# Substitutions in an antibody Fv against a bacterial DUF2442 domain-containing protein

Target sequence: MAAAERRHTRAIAWDHTGDGVVPYRATIDGRVHEIRINDFPAEPLYTLLVDGEEVEDLDDWPVAWTRPATPQALLDKLANAKRT

Starting Fv, numbered sequentially along each chain: VH: DVQLQESGPSLVKPSQTLSLTCSVTGDSIEYNAWSWIRKFPGNRLEYMGFVLPFGITEYNPSLKSRISITRDTSKNQYYLDLNSVTTEDTATYYCANGSGVYWGQGTLVTVSA VL: DIVLTQSPATLSVTPGNSVSLSCRASQSVSNKLHWYQQKSHESPRLLIKYATTRISGIPSRFSGSGSGTDFTLSINSVETEDFGMYFCQQSESLPVTFGGGTKLEIK

Computed backbone of the complex, before any changes:
Amino acid sequence: MAAAERRHTRAIAWDHTGDGVVPYRATIDGRVHEIRINDFPAEPLYTLLVDGEEVEDLDDWPVAWTRPATPQALLDKLANAKRT
Amino acid sequence: DVQLQESGPSLVKPSQTLSLTCSVTGDSIEYNAWSWIRKFPGNRLEYMGFVLPFGITEYNPSLKSRISITRDTSKNQYYLDLNSVTTEDTATYYCANGSGVYWGQGTLVTVSA
Amino acid sequence: DIVLTQSPATLSVTPGNSVSLSCRASQSVSNKLHWYQQKSHESPRLLIKYATTRISGIPSRFSGSGSGTDFTLSINSVETEDFGMYFCQQSESLPVTFGGGTKLEIK
């Protein structure tokens, strides 16, 4: 709880991985942070992983975090895939 | 703070397409899920569908041949189109974010000849 | 589709008394059951997510319990602003569905 609140106020510039399941990554204090998209709406939209371990679910992005534009190659890939 | 506002016609004739806009302020629509919900006379709520990050959509099967949800991230708006409406589509239409924390005020759409 | 059955349809209560509202699912929804309040001429307001988690800013007199198929929203010491409609919603299985609602009214 307190660690999550500190993380949410920290300015983080996320990079796009090019992957549709784990689209965002940042290295913070030597640890790999990743954002996974979950099976909404049964699950919250996002989960934060730190060095591969789930640390919190996110409904909304913290305002301090900068989000990259989605690469066109990924958009094209997702448009070609069947949606369920 | 995030705010949502529905806009569009209040009266639509049968067989026409009902088109609504949800304007979102306070956050970019690109990174969240956004939904349309309607409330019929008699207080029955129906979840119509949603659009996810990357533009992926899911629709209620009861509407699947008639519904389209799209977005324009440059205008920070997303849209509902419901084709071939009948009087049974008369309802108050709401836009909301995916978690259900933020809702628009709702707009009554009457389908009448 | 998962059917959510809310009971009772109407609850009449004197302010200050406590009430419990029931929502029963036609099949298990795990903890993916959420509670909304809707007052006349207002949009729905999310009260409880995932059966038990109160949304920020919701008074502590509201609490949720249950899992699987049987869920309860409890309101301790009802206040006059609490009167209105209450809906449960499940998100475990598509399509997302709502219950038929319980009207909480002044006795």

All structures and outcomes here were computed by structure prediction, and none was measured in a laboratory.

## Trial 1: light-chain K32W

Light-chain K32W, in CDR-L1, was predicted to be deleterious relative to the starting design. Lysine had hydrogen-bonded to the backbone of target A42, whereas tryptophan lay against target A42, E43 and P44. Light-chain Y50 also left target P44 and hydrogen-bonded to target D59. The added packing apparently did not repay what it displaced.

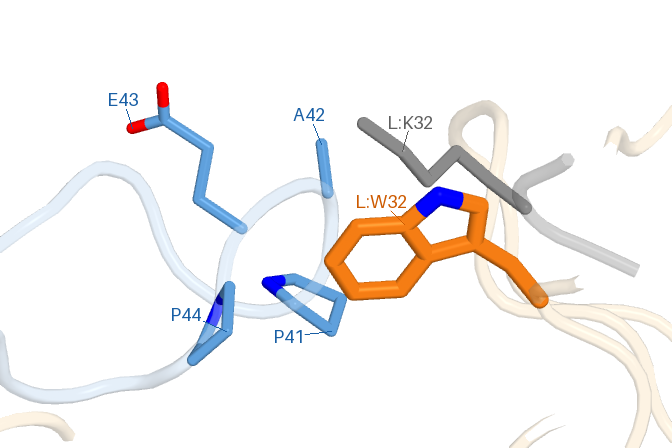
Light-chain K32W beside target P41, A42, E43 and P44, with the old side chain gray, the new one orange and target residues blue. Each close-up shows one of several predicted models, with close polar atoms joined by dashes; the text follows the consensus of the predictions, so the two can differ.

## Trial 2: heavy-chain E58D

With heavy-chain E58D, in CDR-H2, predicted binding was unchanged. Neither acid made a lasting contact with the target, so shortening the side chain probably had little to disturb. The starting design remained the running best.

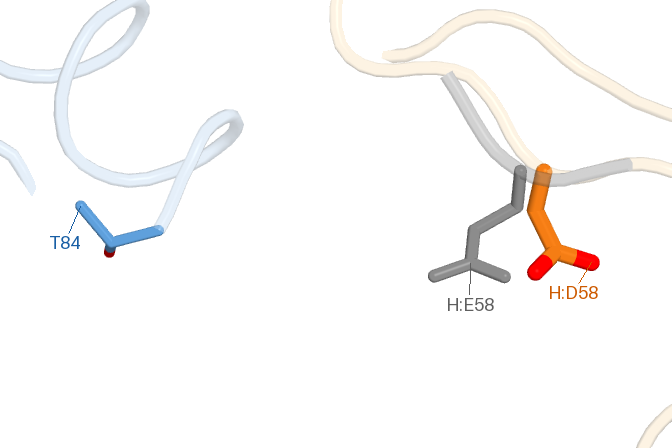
Heavy-chain E58D, shown with target T84.

## Trial 3: heavy-chain F54Y

Heavy-chain F54Y, in CDR-H2, gave a predicted gain and became the running best. Phenylalanine had rested against target I37, T70 and helix residue L78. Tyrosine kept these contacts and also reached target G20 and L74. Its hydroxyl probably extended the ring's reach without sacrificing hydrophobic packing.

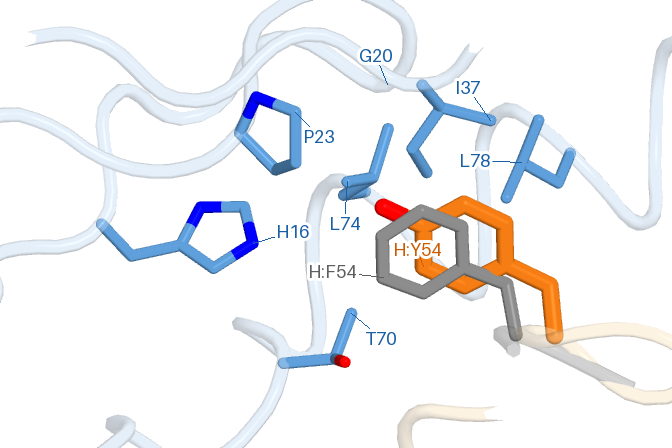
Heavy-chain F54Y among target G20, I37, T70, L74 and L78.

## Trial 4: light-chain Y50R

The calculation favored light-chain Y50R, in CDR-L2, and it was carried forward. Tyrosine's packing against target P44 gave way to a salt bridge between arginine and target D59. This acidic loop residue seemed to offer more to a long, positive side chain than the proline had offered to a ring.

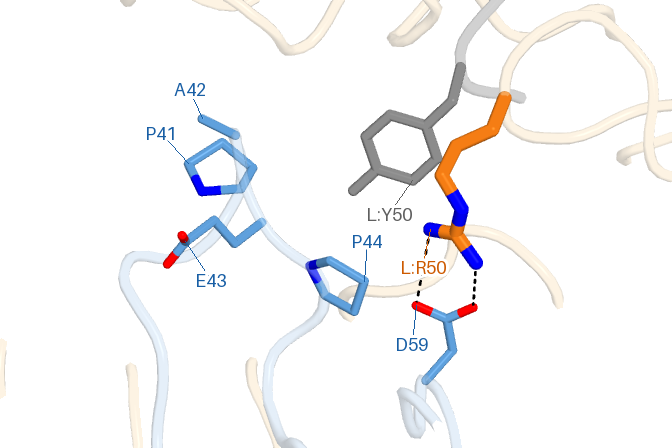
Light-chain Y50R near target P44 and D59.

## Trial 5: heavy-chain I56L

Heavy-chain I56L, in CDR-H2, was predicted to be neutral and was not kept. Isoleucine had touched target R83 in the starting design, but had no persistent target contact in the running best. Leucine found none either.

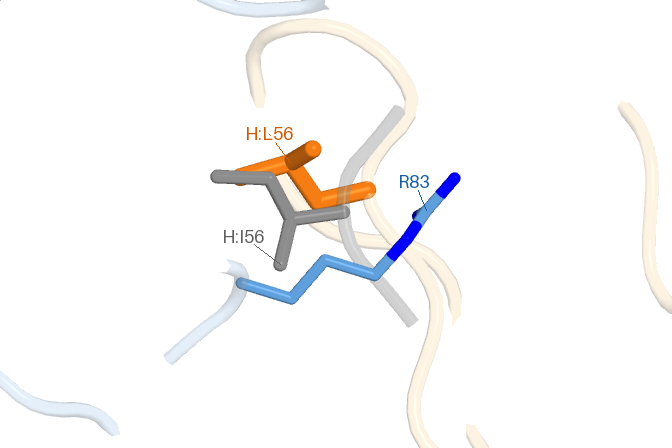
Heavy-chain I56L, shown with target R83.

## Trial 6: heavy-chain E30L

Heavy-chain E30L, in CDR-H1, produced a large predicted loss and was discarded. Glutamate had hydrogen-bonded to both the backbone and side chain of target T70, while leucine made no stable contact. Neighboring heavy-chain Y31 also lost its contacts with target W61 and its hydrogen bond to the target R67 backbone. The carboxylate therefore appeared to anchor this stretch of CDR-H1.

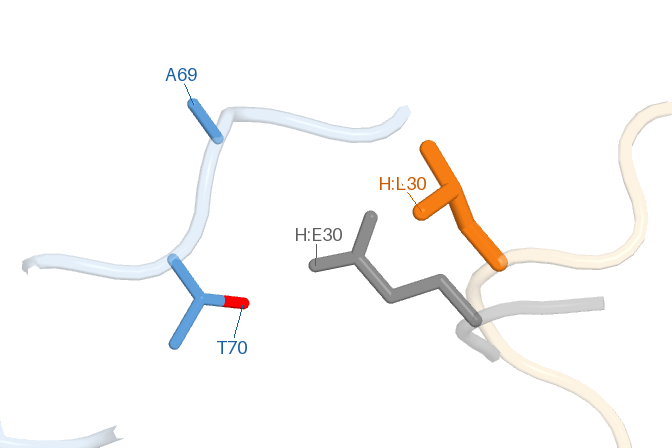
Heavy-chain E30L beside target A69 and T70.

## Trial 7: heavy-chain Y31R

For heavy-chain Y31R, also in CDR-H1, the predicted effect was strongly negative, so the running best stood. Tyrosine had packed against target Y24, W61, R67 and P68, with backbone-mediated hydrogen bonds to target Y46, W61, R67 and P68.

Arginine kept the Y46 bond and the W61 and R67 packing, and gained a bond to the target W65 backbone, but lost the rest. Heavy-chain E30 also lost its bond to the target T70 backbone. Positive charge beside target R67 may have compounded these losses.

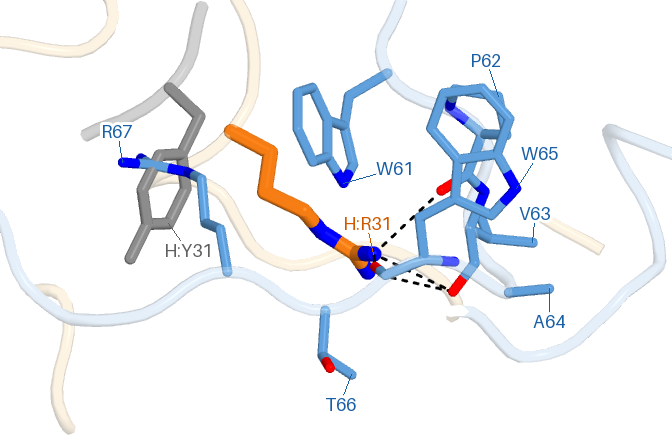
Heavy-chain Y31R near target W61, W65 and R67.

## Trial 8: heavy-chain N32R

Predicted binding was reduced by heavy-chain N32R, in CDR-H1, and it was dropped. Asparagine had only grazed target L45, D59 and D60. Arginine formed a salt bridge with target D60 and a hydrogen bond to the target W61 backbone, but came close to target R67. Repulsion, or the longer side chain's bulk, may have outweighed the new bonds.

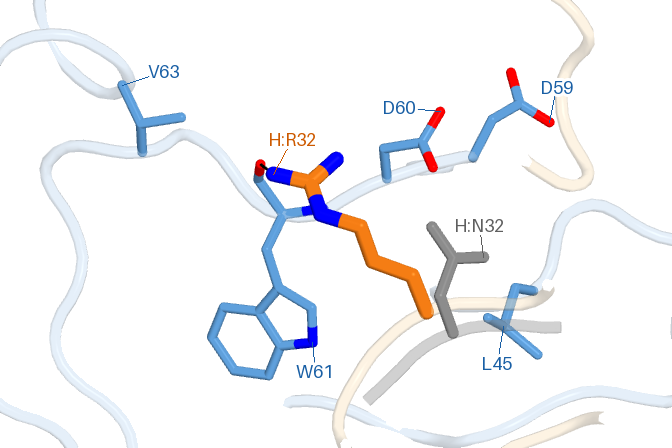
Heavy-chain N32R near target L45, D59, D60 and W61.

## Trial 9: light-chain E92R

Light-chain E92R, in CDR-L3, made no predicted difference and was not retained. Both side chains merely brushed target A42. With no charged partner engaged, reversing the charge apparently mattered little.

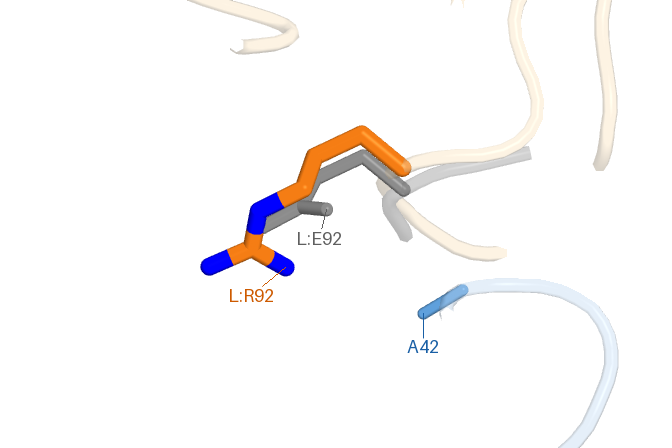
Light-chain E92R beside target A42.

## Trial 10: heavy-chain Y31D

Heavy-chain Y31D, in CDR-H1, was predicted to be beneficial and joined the running best. Aspartate gave up tyrosine's contacts with target P68, but formed a salt bridge with target R67 and a hydrogen bond to target Y24. Packing against target Y24 and W61 survived, as did the backbone bonds to target Y46 and W61.

Heavy-chain E30 gained packing against target A69 and T70, while heavy-chain Y54 lost touch with target L74. Together with the arginine result, this suggested that complementing the charge of target R67 mattered more than keeping a ring.

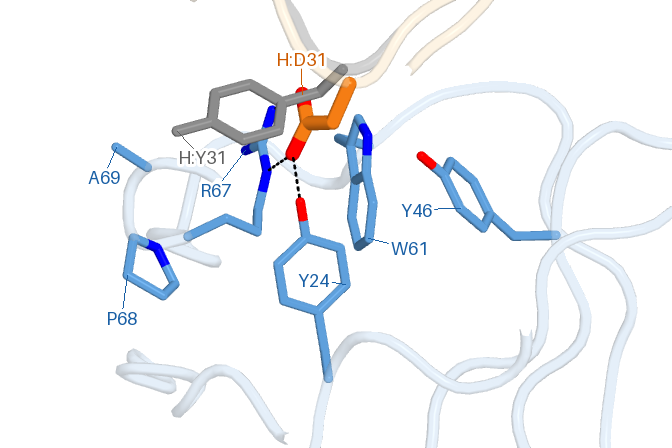
Heavy-chain Y31D among target Y24, Y46, W61, R67 and P68.

## Trial 11: light-chain K49N

The framework substitution light-chain K49N left predicted binding unchanged, and lysine stayed. A salt bridge with target D59 became a hydrogen bond to the same residue. Adjacent light-chain R50 may already have supplied enough positive charge.

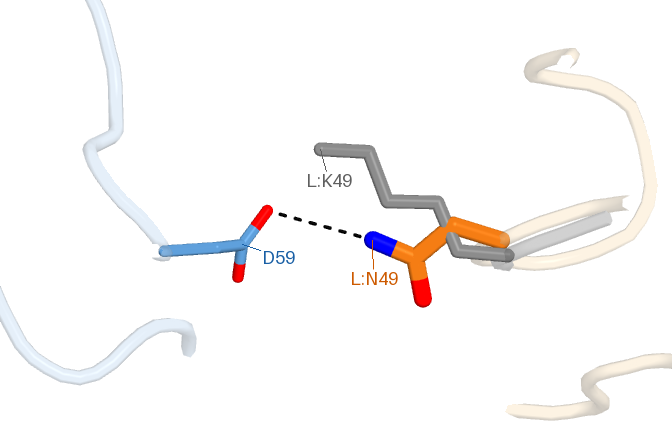
Light-chain K49N beside target D59.

## Trial 12: heavy-chain N32D

The predicted effect of heavy-chain N32D, in CDR-H1, was neutral, and it was not adopted. Asparagine now lay in marginal contact with target L45, W61 and R67. Aspartate sat near the like charge of target D60 without an evident penalty, which the contacts did not explain.

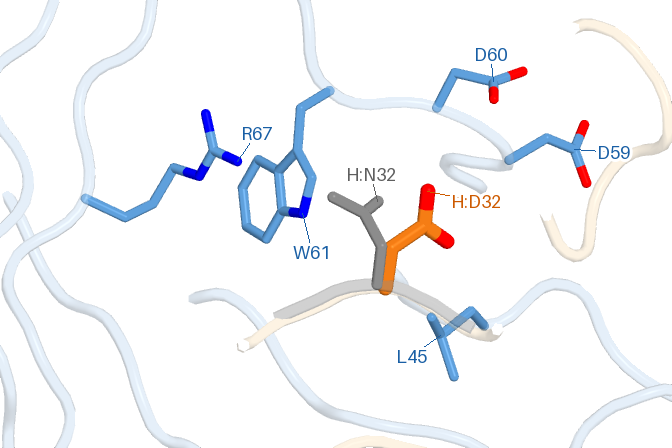
Heavy-chain N32D near target L45, D60, W61 and R67.

## Trial 13: light-chain S91I

Light-chain S91I, in CDR-L3, brought neither a predicted gain nor a loss, so serine remained. Isoleucine lost serine's hydrogen bond to the target P41 backbone, but kept the packing against that proline and the backbone-to-backbone bond with target A42. Light-chain R50 gained packing against target P44, perhaps offsetting the lost bond.

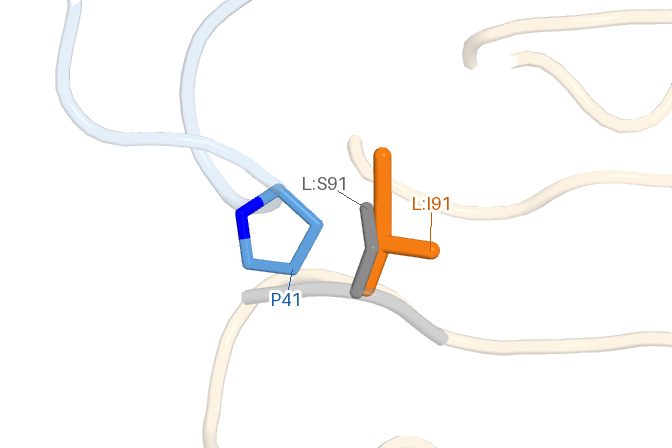
Light-chain S91I beside target P41.

## Trial 14: heavy-chain P53A

Heavy-chain P53A, in CDR-H2, was neither favored nor disfavored by the calculation and was set aside. Proline had packed against target I37 and L45, whereas alanine only skimmed target I37 and Y46. Light-chain K32 also lost its bond to the target A42 backbone. These contacts were evidently dispensable here, cautioning against blaming that bond alone for the K32W result.

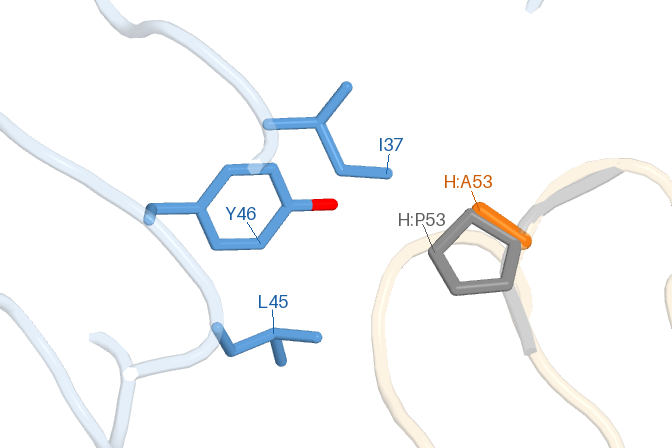
Heavy-chain P53A near target I37, L45 and Y46.

## Trial 15: heavy-chain A33L

A predicted loss followed heavy-chain A33L, in CDR-H1, and alanine was retained. Both residues packed against target F40. With leucine, however, heavy-chain F50 and light-chain S91 lost their contacts with target P41. The larger side chain probably pushed this target loop out of its seat between the antibody chains.

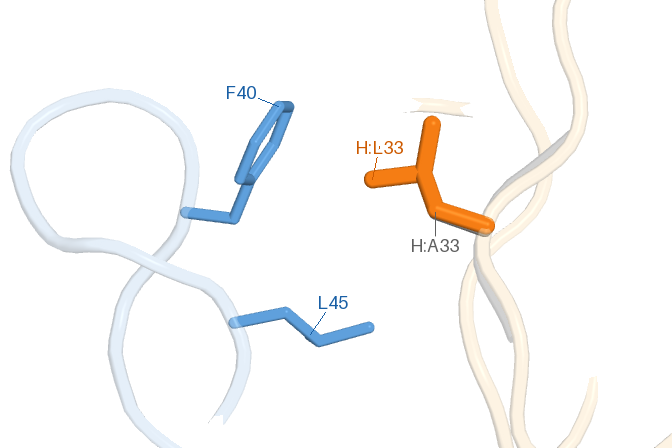
Heavy-chain A33L beside target F40 and L45.

## Trial 16: heavy-chain E30P

Heavy-chain E30P, in CDR-H1, was disfavored by the calculation and was not kept. Proline preserved neither glutamate's packing against target A69 and T70 nor its hydrogen bonds to T70. Heavy-chain D31 also lost its contacts with target Y24 and its packing against target W61. As with leucine, removing the polar anchor seemed to unsettle the next residue.

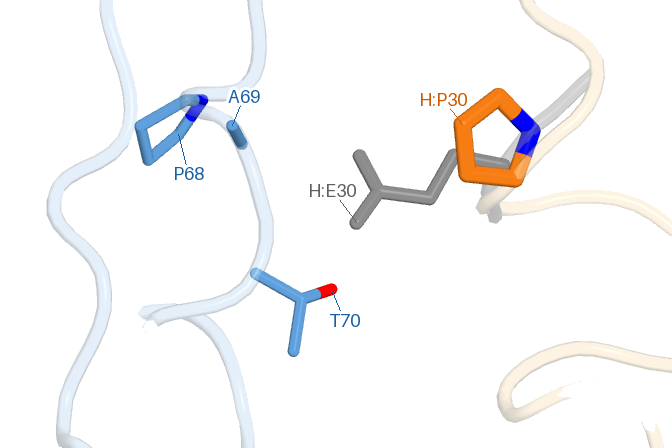
Heavy-chain E30P near target P68, A69 and T70.

## The final design

The overall best combined heavy-chain F54Y and Y31D with light-chain Y50R. Its predicted binding was greatly improved over the start, and its interface was modelled with confidence.

Final sequence: VH: DVQLQESGPSLVKPSQTLSLTCSVTGDSIEDNAWSWIRKFPGNRLEYMGFVLPYGITEYNPSLKSRISITRDTSKNQYYLDLNSVTTEDTATYYCANGSGVYWGQGTLVTVSA VL: DIVLTQSPATLSVTPGNSVSLSCRASQSVSNKLHWYQQKSHESPRLLIKRATTRISGIPSRFSGSGSGTDFTLSINSVETEDFGMYFCQQSESLPVTFGGGTKLEIK

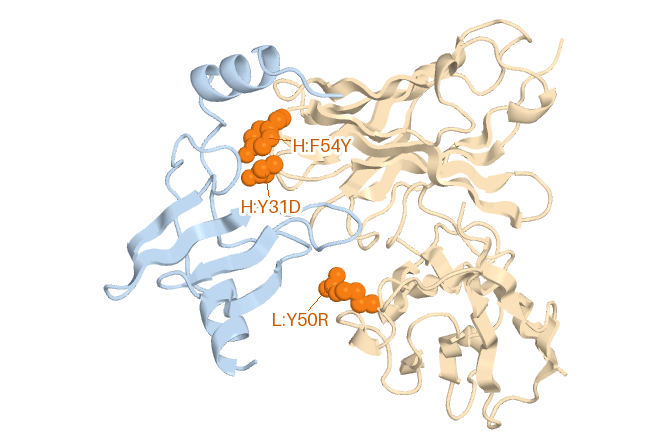
The final complex, with the target pale blue, the binder pale orange and side chains that differ from the start as orange spheres.

## What the predictions favored against this target

The predictions favored an acidic CDR-H1. Heavy-chain D31 paired with target R67 and hydrogen-bonded to target Y24, while heavy-chain E30 held target T70. Heavy-chain D27 also paired with target R67, though it was never varied. Target D59 called for the opposite charge, with arginine preferred to tyrosine at light-chain 50 and either lysine or asparagine tolerated at light-chain 49.

Tyrosine suited heavy-chain 54, where it finally packed against target G20, T70 and L78 and hydrogen-bonded to the G20 backbone. Target F40 and P41 sat against heavy-chain A33, F50 and L52 and light-chain S91 and L94, an arrangement that appeared to need a small residue at heavy-chain 33.

The predictions argued against leucine or proline at heavy-chain 30, arginine at heavy-chain 31 or 32, leucine at heavy-chain 33 and tryptophan at light-chain 32. Substitutions at the peripheral heavy-chain 56 and 58 and light-chain 92 offered no predicted gain.